The site on this B box-type domain-containing protein from the oyster Crassostrea gigas poses a mixed chemical problem. Isoleucines and tyrosines lie among acidic and basic side chains along a helical stretch, next to a proline-containing loop. A binder must cover nonpolar surface while accommodating groups that are costly to remove from water.

Target sequence: MDPRTCAQDVHRCDLCETAIVHSYCDFCHVNLCKPCILDHILDEYEKHKIVPFQERRSTLIYPNCGKHPQKNCELQCRECGTFVCSSCMASDQHKGHSFVEVREVYKTNKDIIEKDTKEYENLIFHKYEQIVLDLENQLANLDGGYEKLTTTMSKQGEQ

Starting minibinder, 64 residues: SALFEGVRRRFLRARDYLENQNPRGLRDVVRAFRAYERAVERGSPNVDLALLAFLRAISRALAQ

Folding the sequences together gives this model.
Amino acid sequence: MDPRTCAQDVHRCDLCETAIVHSYCDFCHVNLCKPCILDHILDEYEKHKIVPFQERRSTLIYPNCGKHPQKNCELQCRECGTFVCSSCMASDQHKGHSFVEVREVYKTNKDIIEKDTKEYENLIFHKYEQIVLDLENQLANLDGGYEKLTTTMSKQGEQ
Amino acid sequence: SALFEGVRRRFLRARDYLENQNPRGLRDVVRAFRAYERAVERGSPNVDLALLAFLRAISRALAQ
């Protein structure tokens, strides 16, 4: 690891929350250590696709449609703001409304969140960089003041 | 404070994204936001560090 890269981004198992990640389930979107893989796979009601952690996909997860449980909401109604499936889109509730792909909505939201997060981090770092510079200047002034004070005290004490 | 409202809005946007895309990572983000919220309410000297921890929790959750 490059010394300038902090190791704070160690990925840990989502099941035990302690061990270092080994694998990833692409269907459940969970990080798994090697011991927890078996426990995870034995969940008899879910499909699993275990891949090496480095090969995990950032797969978009579409919300399920509440009115049509076998369908995913791949669209968002611009007028209502709700996520809808193809059957909801065809219904009278959304007649004449316009729609955008949820894929694009999530991509845009992720980009905004990433940009905003970096901007706030940079503001914090710049604030503390200025605090450090101010403290260094204060220490330089204090050292000068201390030397002036000790010289004055030594001069007075010679009498 | 004006900064707190801006941070709160970013938390809500992150929640709306992460609740479907990374619900486990969202748990960490929620915990970090609550810690930031408490630091603001108490006037803690560590409020900037709590904000950084919250921002780092978001970054980790998005990297999933």

All structures and binding outcomes here are computed predictions, not laboratory measurements. The starting binder lays its first and third helices along the target from Tyr106 to Tyr128. Each candidate is made from, and compared with, the best design so far, called the incumbent.

## Candidate 1

With arginine 8 to glutamine and serine 59 to lysine, the modelled interface improves. Binder Ser59, in helix 3, only grazes target Thr117 and Glu121, whereas the longer lysine lies against both and forms a salt bridge with Glu121. Position 8, in helix 1, has no stable contact either way, so lysine is the likelier contributor, though neither swap is isolated. Both are carried forward.

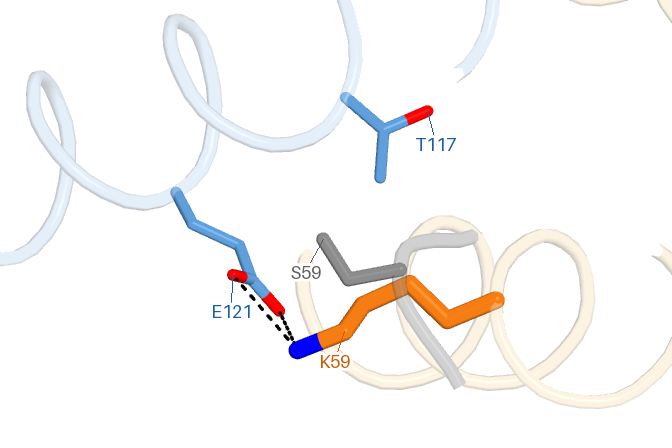
Serine 59 to lysine beside target Thr117 and Glu121, with the old side chain gray, the new one orange and target residues blue. Throughout, dashed lines are the polar contacts of just the one model drawn; only those that persist from model to model count as bonds in the text.

## Candidate 2

Valine 7 to tyrosine and glutamine 21 to tryptophan, both in helix 1, make the modelled interface deteriorate sharply. In the incumbent, Val7 rests on target Tyr120, while Gln21 hydrogen-bonds to the backbone of target Ile61 and contacts Ile61 and Tyr106. The larger rings may crowd these sites, but the candidate cannot be placed reliably, so the cause is uncertain.

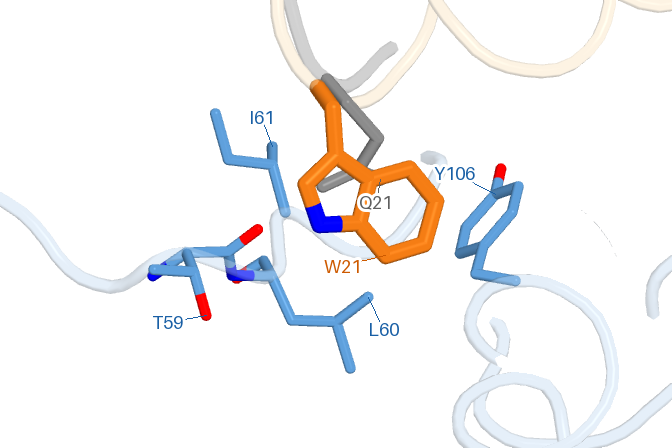
Glutamine 21 to tryptophan, overlaid on the earlier pose near target Leu60, Ile61 and Tyr106.

## Candidate 3

Swapping arginine 10 to leucine in helix 1 improves the modelled interface. Leucine gives up a salt bridge with target Asp116 but stays against Asp116 and Tyr120 and adds Ile113. Elsewhere, binder Gly6 gains a backbone hydrogen bond to target Tyr120, and binder Asp48 settles against target Lys127. Nonpolar burial appears to be worth more here than the charge pair. This candidate becomes the incumbent.

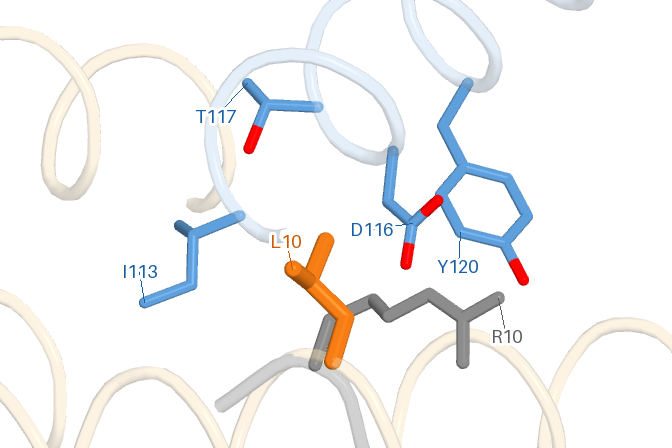
Arginine 10 to leucine among target Ile113, Asp116, Thr117 and Tyr120.

## Candidate 4

Arginine 24 to serine, in helix 2, leaves the modelled interface essentially unchanged. Although binder Arg24 touches target Val30 in the starting design, it has no persistent contact in the incumbent, and serine makes none either. The swap is not kept.

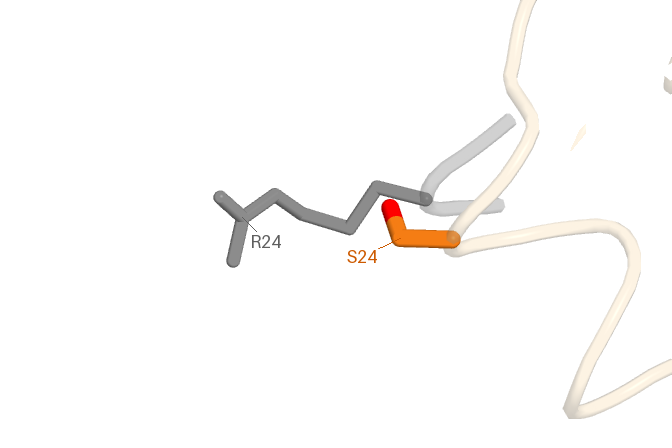
Arginine 24 to serine, with no target residue close enough to draw.

## Candidate 5

After aspartate 16 to serine in helix 1 and isoleucine 58 to leucine in helix 3, the modelled interface holds level. Either residue at position 16 only brushes target Tyr106. Leucine rests on target Ile113, where isoleucine skims Ile113 and Thr117, but the closer contact brings no evident benefit. The incumbent stands.

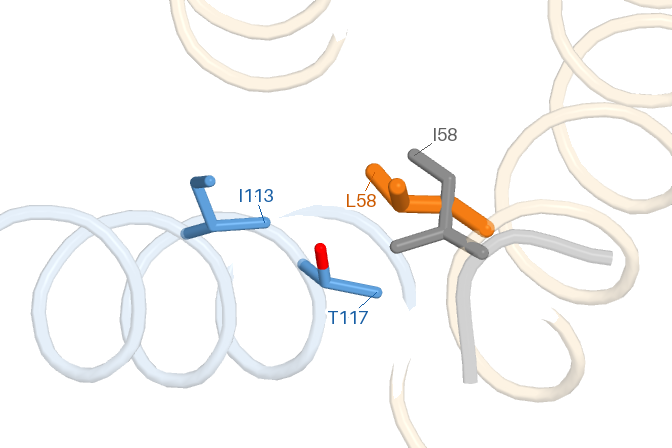
Isoleucine 58 to leucine beside target Ile113 and Thr117.

## Candidate 6

The single swap of glutamine 21 to glutamate causes the modelled interface to deteriorate. Contact with target Ile61 and Tyr106 disappears at this position, plausibly because a carboxylate cannot donate a hydrogen bond to the backbone as an amide can. The pose shifts, bringing binder Phe11 against target His29. Binder Arg13 loses its hydrogen bond to target Asn109, and binder Asn20 loses its hold on target Pro63 and Tyr106.

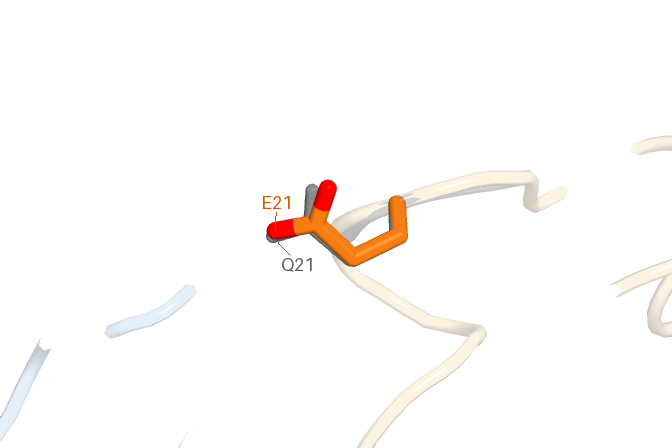
Glutamine 21 to glutamate, with the old binder overlaid on the new pose and no target residue within drawing range.

## Candidate 7

Isoleucine 58 to valine makes no appreciable difference to the modelled interface. Both side chains sit at the edge of contact with target Ile113 and Thr117, so the extra carbon probably contributes little. The incumbent keeps isoleucine.

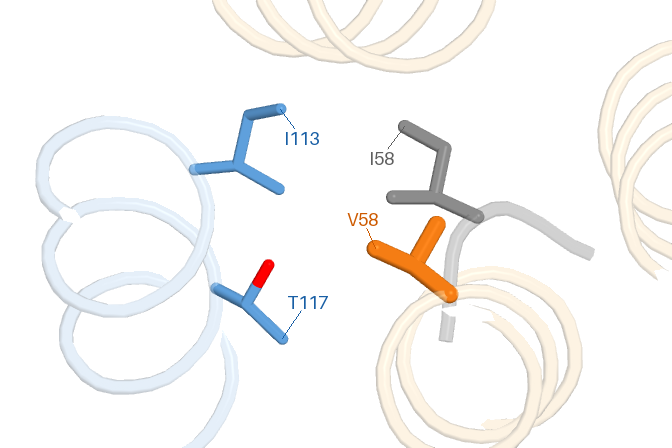
Isoleucine 58 to valine near target Ile113 and Thr117.

## Candidate 8

With aspartate 16 to asparagine, the modelled interface stays about the same. The swap removes a charge while preserving shape, and contact with target Tyr106 remains marginal. Charge seems unimportant at this peripheral position, and aspartate is retained.

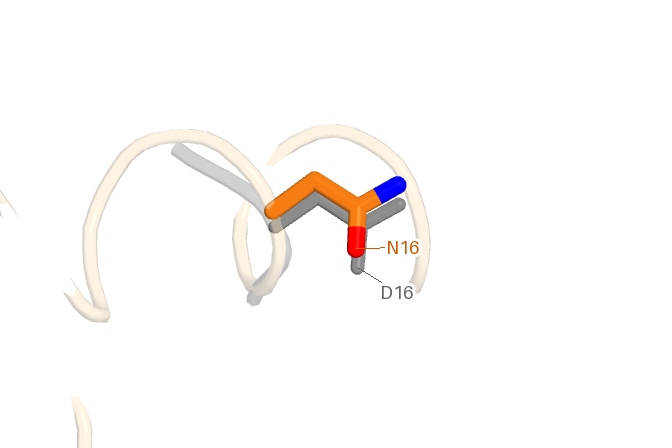
Aspartate 16 to asparagine, with no target residue near enough to show.

## Candidate 9

When tyrosine 17 to phenylalanine in helix 1 accompanies glutamine 21 to glutamate, the modelled interface deteriorates. Phenylalanine preserves the ring's contacts with target Tyr106, Lys110 and Ile113, while glutamate keeps Tyr106 but loses Ile61. The binder shifts, and its Arg13, Ala14 and Asn20 lose interactions with target Asn109, Ile113 and Pro63, respectively. Glutamate is harmful alone in candidate 6, so it could account for this result.

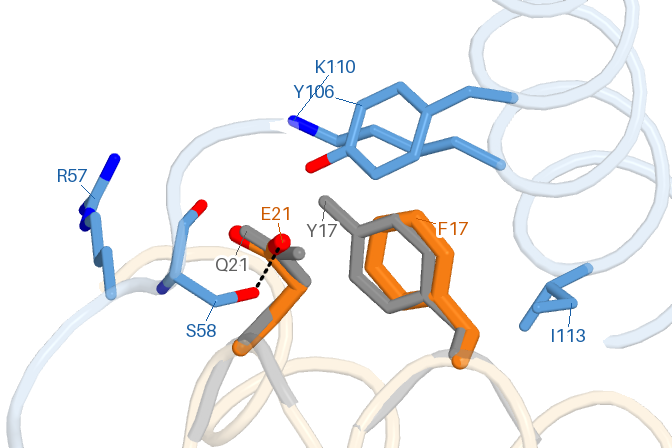
Tyrosine 17 to phenylalanine and glutamine 21 to glutamate near target Tyr106, Lys110 and Ile113, with the old binder overlaid on the new pose.

## Candidate 10

Glutamine 21 to leucine makes the modelled interface deteriorate. Leucine still touches target Tyr106 but has no polar group to bond with the Ile61 backbone. In the shifted pose, binder Val7 gains a backbone hydrogen bond to target Tyr120, while binder Asn20 and Asp48 lose packing against target Pro63 and Lys127, respectively. Nonpolar contact alone appears unable to replace the amide.

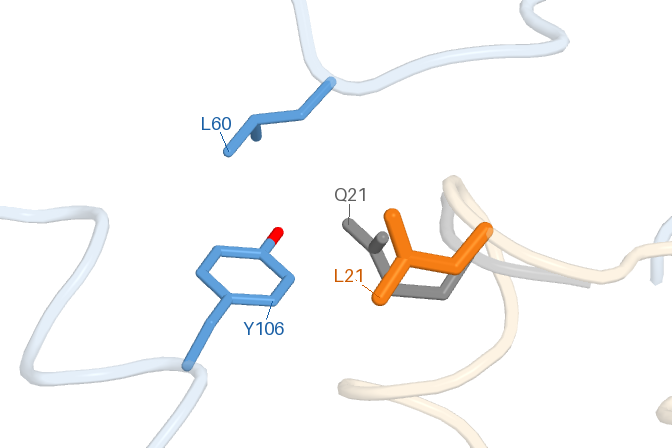
Glutamine 21 to leucine near target Leu60 and Tyr106, with the old binder overlaid on the new pose.

## Candidate 11

Tyrosine 17 to leucine and lysine 59 to glutamate together leave the modelled interface roughly level. Leucine retains contact with target Tyr106, Lys110 and Ile113. Glutamate stays against target Thr117 but replaces the salt bridge with a like charge near Glu121. Binder Arg13 also loses its bond to target Asn109, and binder Asn20 its contacts with target Pro63 and Tyr106. The contacts do not explain why these losses are tolerated. Neither swap is kept.

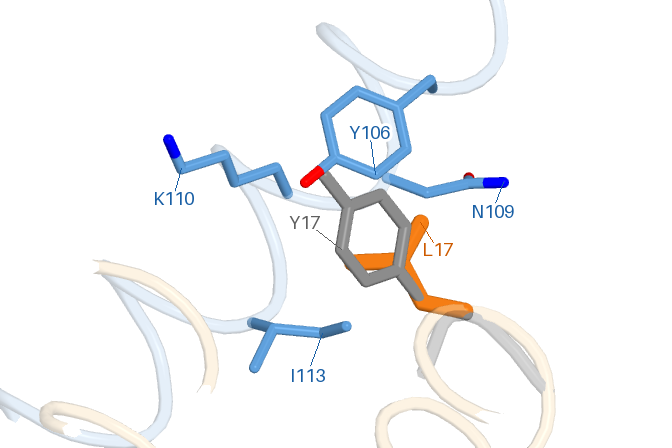
Tyrosine 17 to leucine near target Tyr106, Lys110 and Ile113, with the old binder overlaid on the new pose.

## Candidate 12

Following tyrosine 17 to arginine and aspartate 48 to asparagine, the modelled interface deteriorates severely. No dependable pose emerges, so the new contacts are unknown. The first swap removes the ring lying on target Tyr106, Lys110 and Ile113. The second neutralizes a helix 3 carboxylate that pairs with target Lys127 and hydrogen-bonds to Tyr128. Either or both could be responsible.

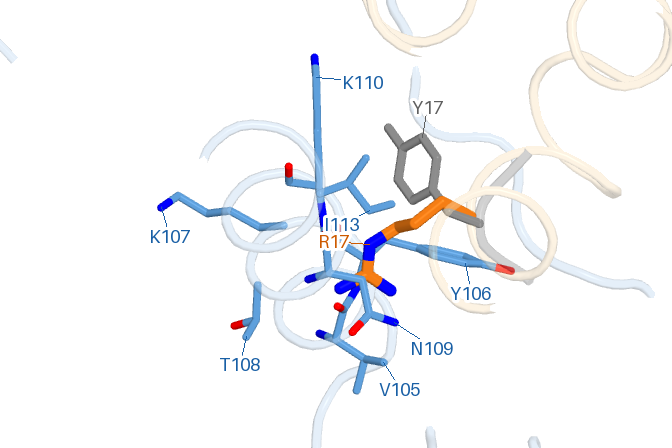
Tyrosine 17 to arginine, overlaid on the earlier pose near target Tyr106, Asn109, Lys110 and Ile113.

## Candidate 13

Glycine 6 to arginine and asparagine 20 to tryptophan, toward opposite ends of helix 1, improve the modelled interface. Arginine trades glycine's backbone hydrogen bond to target Tyr120 for packing on that residue and a salt bridge with Glu119, while binder Leu3 leaves Tyr120. Tryptophan gives up a hydrogen bond to target Tyr106 but covers Asn64 as well as Pro63, a loop surface that plausibly suits a broad ring. This comparison cannot separate the swaps, and both enter the incumbent.

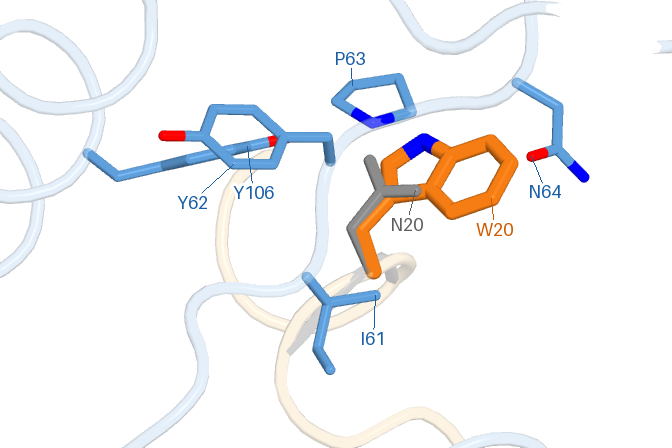
Asparagine 20 to tryptophan near target Pro63, Asn64 and Tyr106, with the old binder overlaid on the new pose.

## Candidate 14

With tyrosine 17 to glutamine and isoleucine 58 to threonine, the modelled interface deteriorates greatly. Glutamine keeps target Tyr106 and Lys110 and bonds to the Tyr106 backbone, but loses Ile113. Threonine, like isoleucine, hardly reaches target Ile113 and Thr117. Binder Trp20 loses target Asn64, while binder Leu62 gains target Lys110. Both swaps reduce nonpolar surface near Ile113, which may explain the decline.

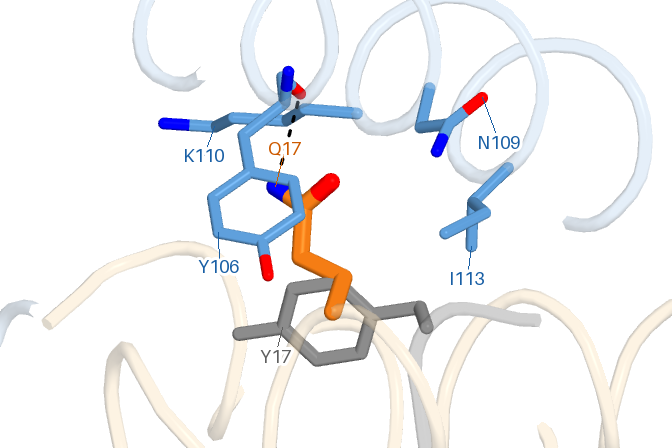
Tyrosine 17 to glutamine among target Tyr106, Asn109, Lys110 and Ile113.

## Candidate 15

Arginine 6 to glycine, paired with valine 30 to threonine, leaves the modelled interface much as it is. The salt bridge to target Glu119 goes, while the binder's Gly6 backbone bond and Leu3 contact with target Tyr120 return. Binder position 30, in helix 2, makes no lasting contact in either form. This points to Trp20 as the main source of the gain in candidate 13. The incumbent is retained.

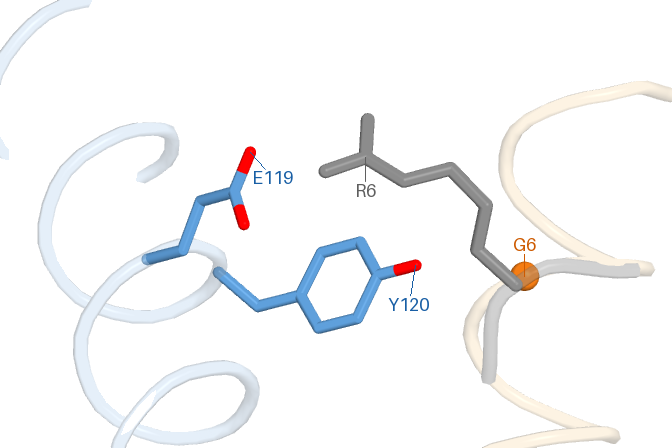
Arginine 6 to glycine beside target Glu119 and Tyr120.

## Candidate 16

After arginine 6 to proline and leucine 52 to phenylalanine, the modelled interface is effectively unchanged. Proline touches target Tyr120 but cannot pair with Glu119. In helix 3, phenylalanine keeps leucine's contact with target Ile124 and adds Glu121. The effects may each be small or may cancel, and neither swap is adopted.

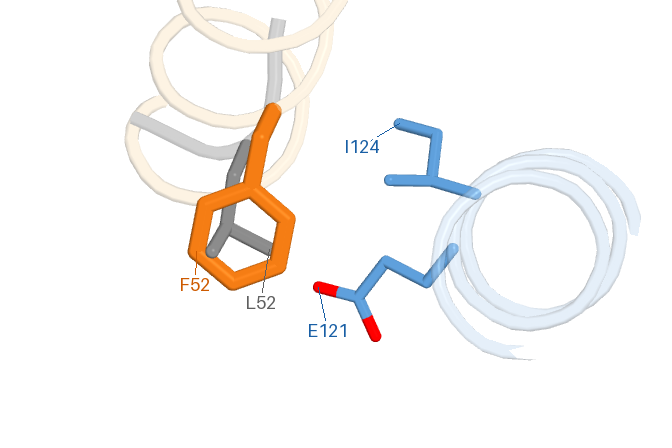
Leucine 52 to phenylalanine beside target Glu121 and Ile124.

## Candidate 17

Combining glutamine 21 to tryptophan with glutamine 64 to aspartate makes the modelled interface deteriorate. Tryptophan lies against target Arg57 instead of Ile61 and Tyr106. At the binder's C terminus, aspartate replaces a glancing contact with target Tyr24 with backbone hydrogen bonds to Arg56 and Arg57. Binder Trp20 exchanges target Asn64 for Tyr106, and binder Leu62 loses target Ile113. Loss of the Ile61 hydrogen bond is a plausible cause, consistent with the other swaps at position 21.

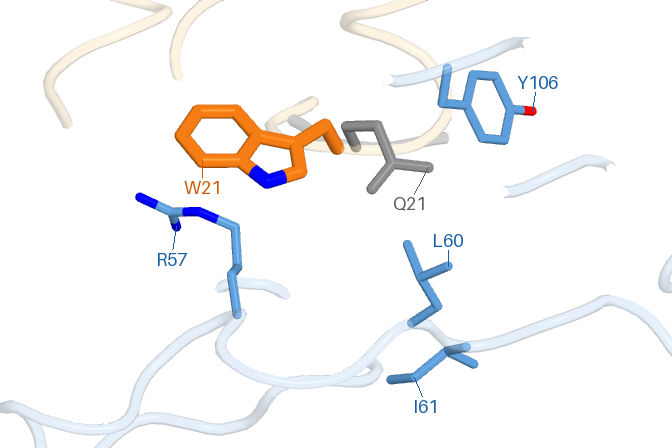
Glutamine 21 to tryptophan among target Arg57, Leu60, Ile61 and Tyr106.

## The resulting design

Candidate 13 is the best design overall, with a modelled interface far better than that of the start. It carries arginine 8 to glutamine, serine 59 to lysine, arginine 10 to leucine, glycine 6 to arginine and asparagine 20 to tryptophan.

Final sequence: SALFERVQRLFLRARDYLEWQNPRGLRDVVRAFRAYERAVERGSPNVDLALLAFLRAIKRALAQ

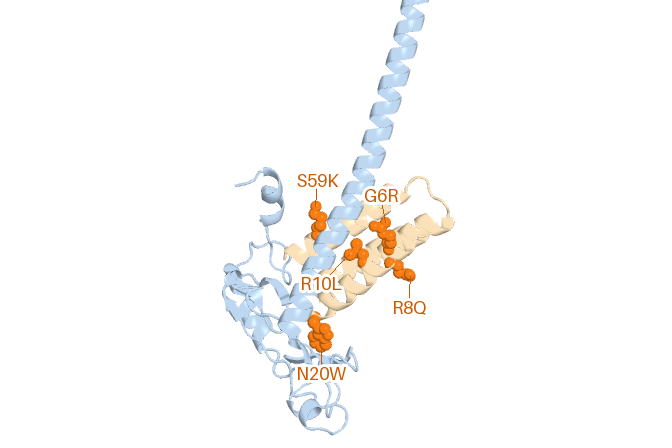
The final complex, with the target pale blue, the binder pale orange and side chains that differ from the start as orange spheres.

The predictions favor a binder that lays nonpolar side chains along target Ile113, Tyr120 and Ile124. Leucine is preferred to arginine at binder position 10, with Val7, Ala14, Leu51, Leu52, Leu55 and Leu62 extending the same face. Position 17 appears to need an aromatic or aliphatic side chain that reaches target Ile113, although it is never varied alone. At the target loop, the predictions favor glutamine at binder position 21, bonded to the Ile61 backbone, and probably a broad ring at position 20 over Pro63 and Asn64.

Binder Arg6, Lys59 and Asp48 pair with target Glu119, Glu121 and Lys127, respectively. The first two bridges can be lost in paired swaps without clear cost, while the value of the third is unresolved. Binder positions 16 and 24 tolerate the polar swaps tried, and position 58 tolerates other aliphatic residues. The changes to avoid for predicted binding are replacing Gln21 and, less certainly, placing a strongly polar or charged side chain at position 17.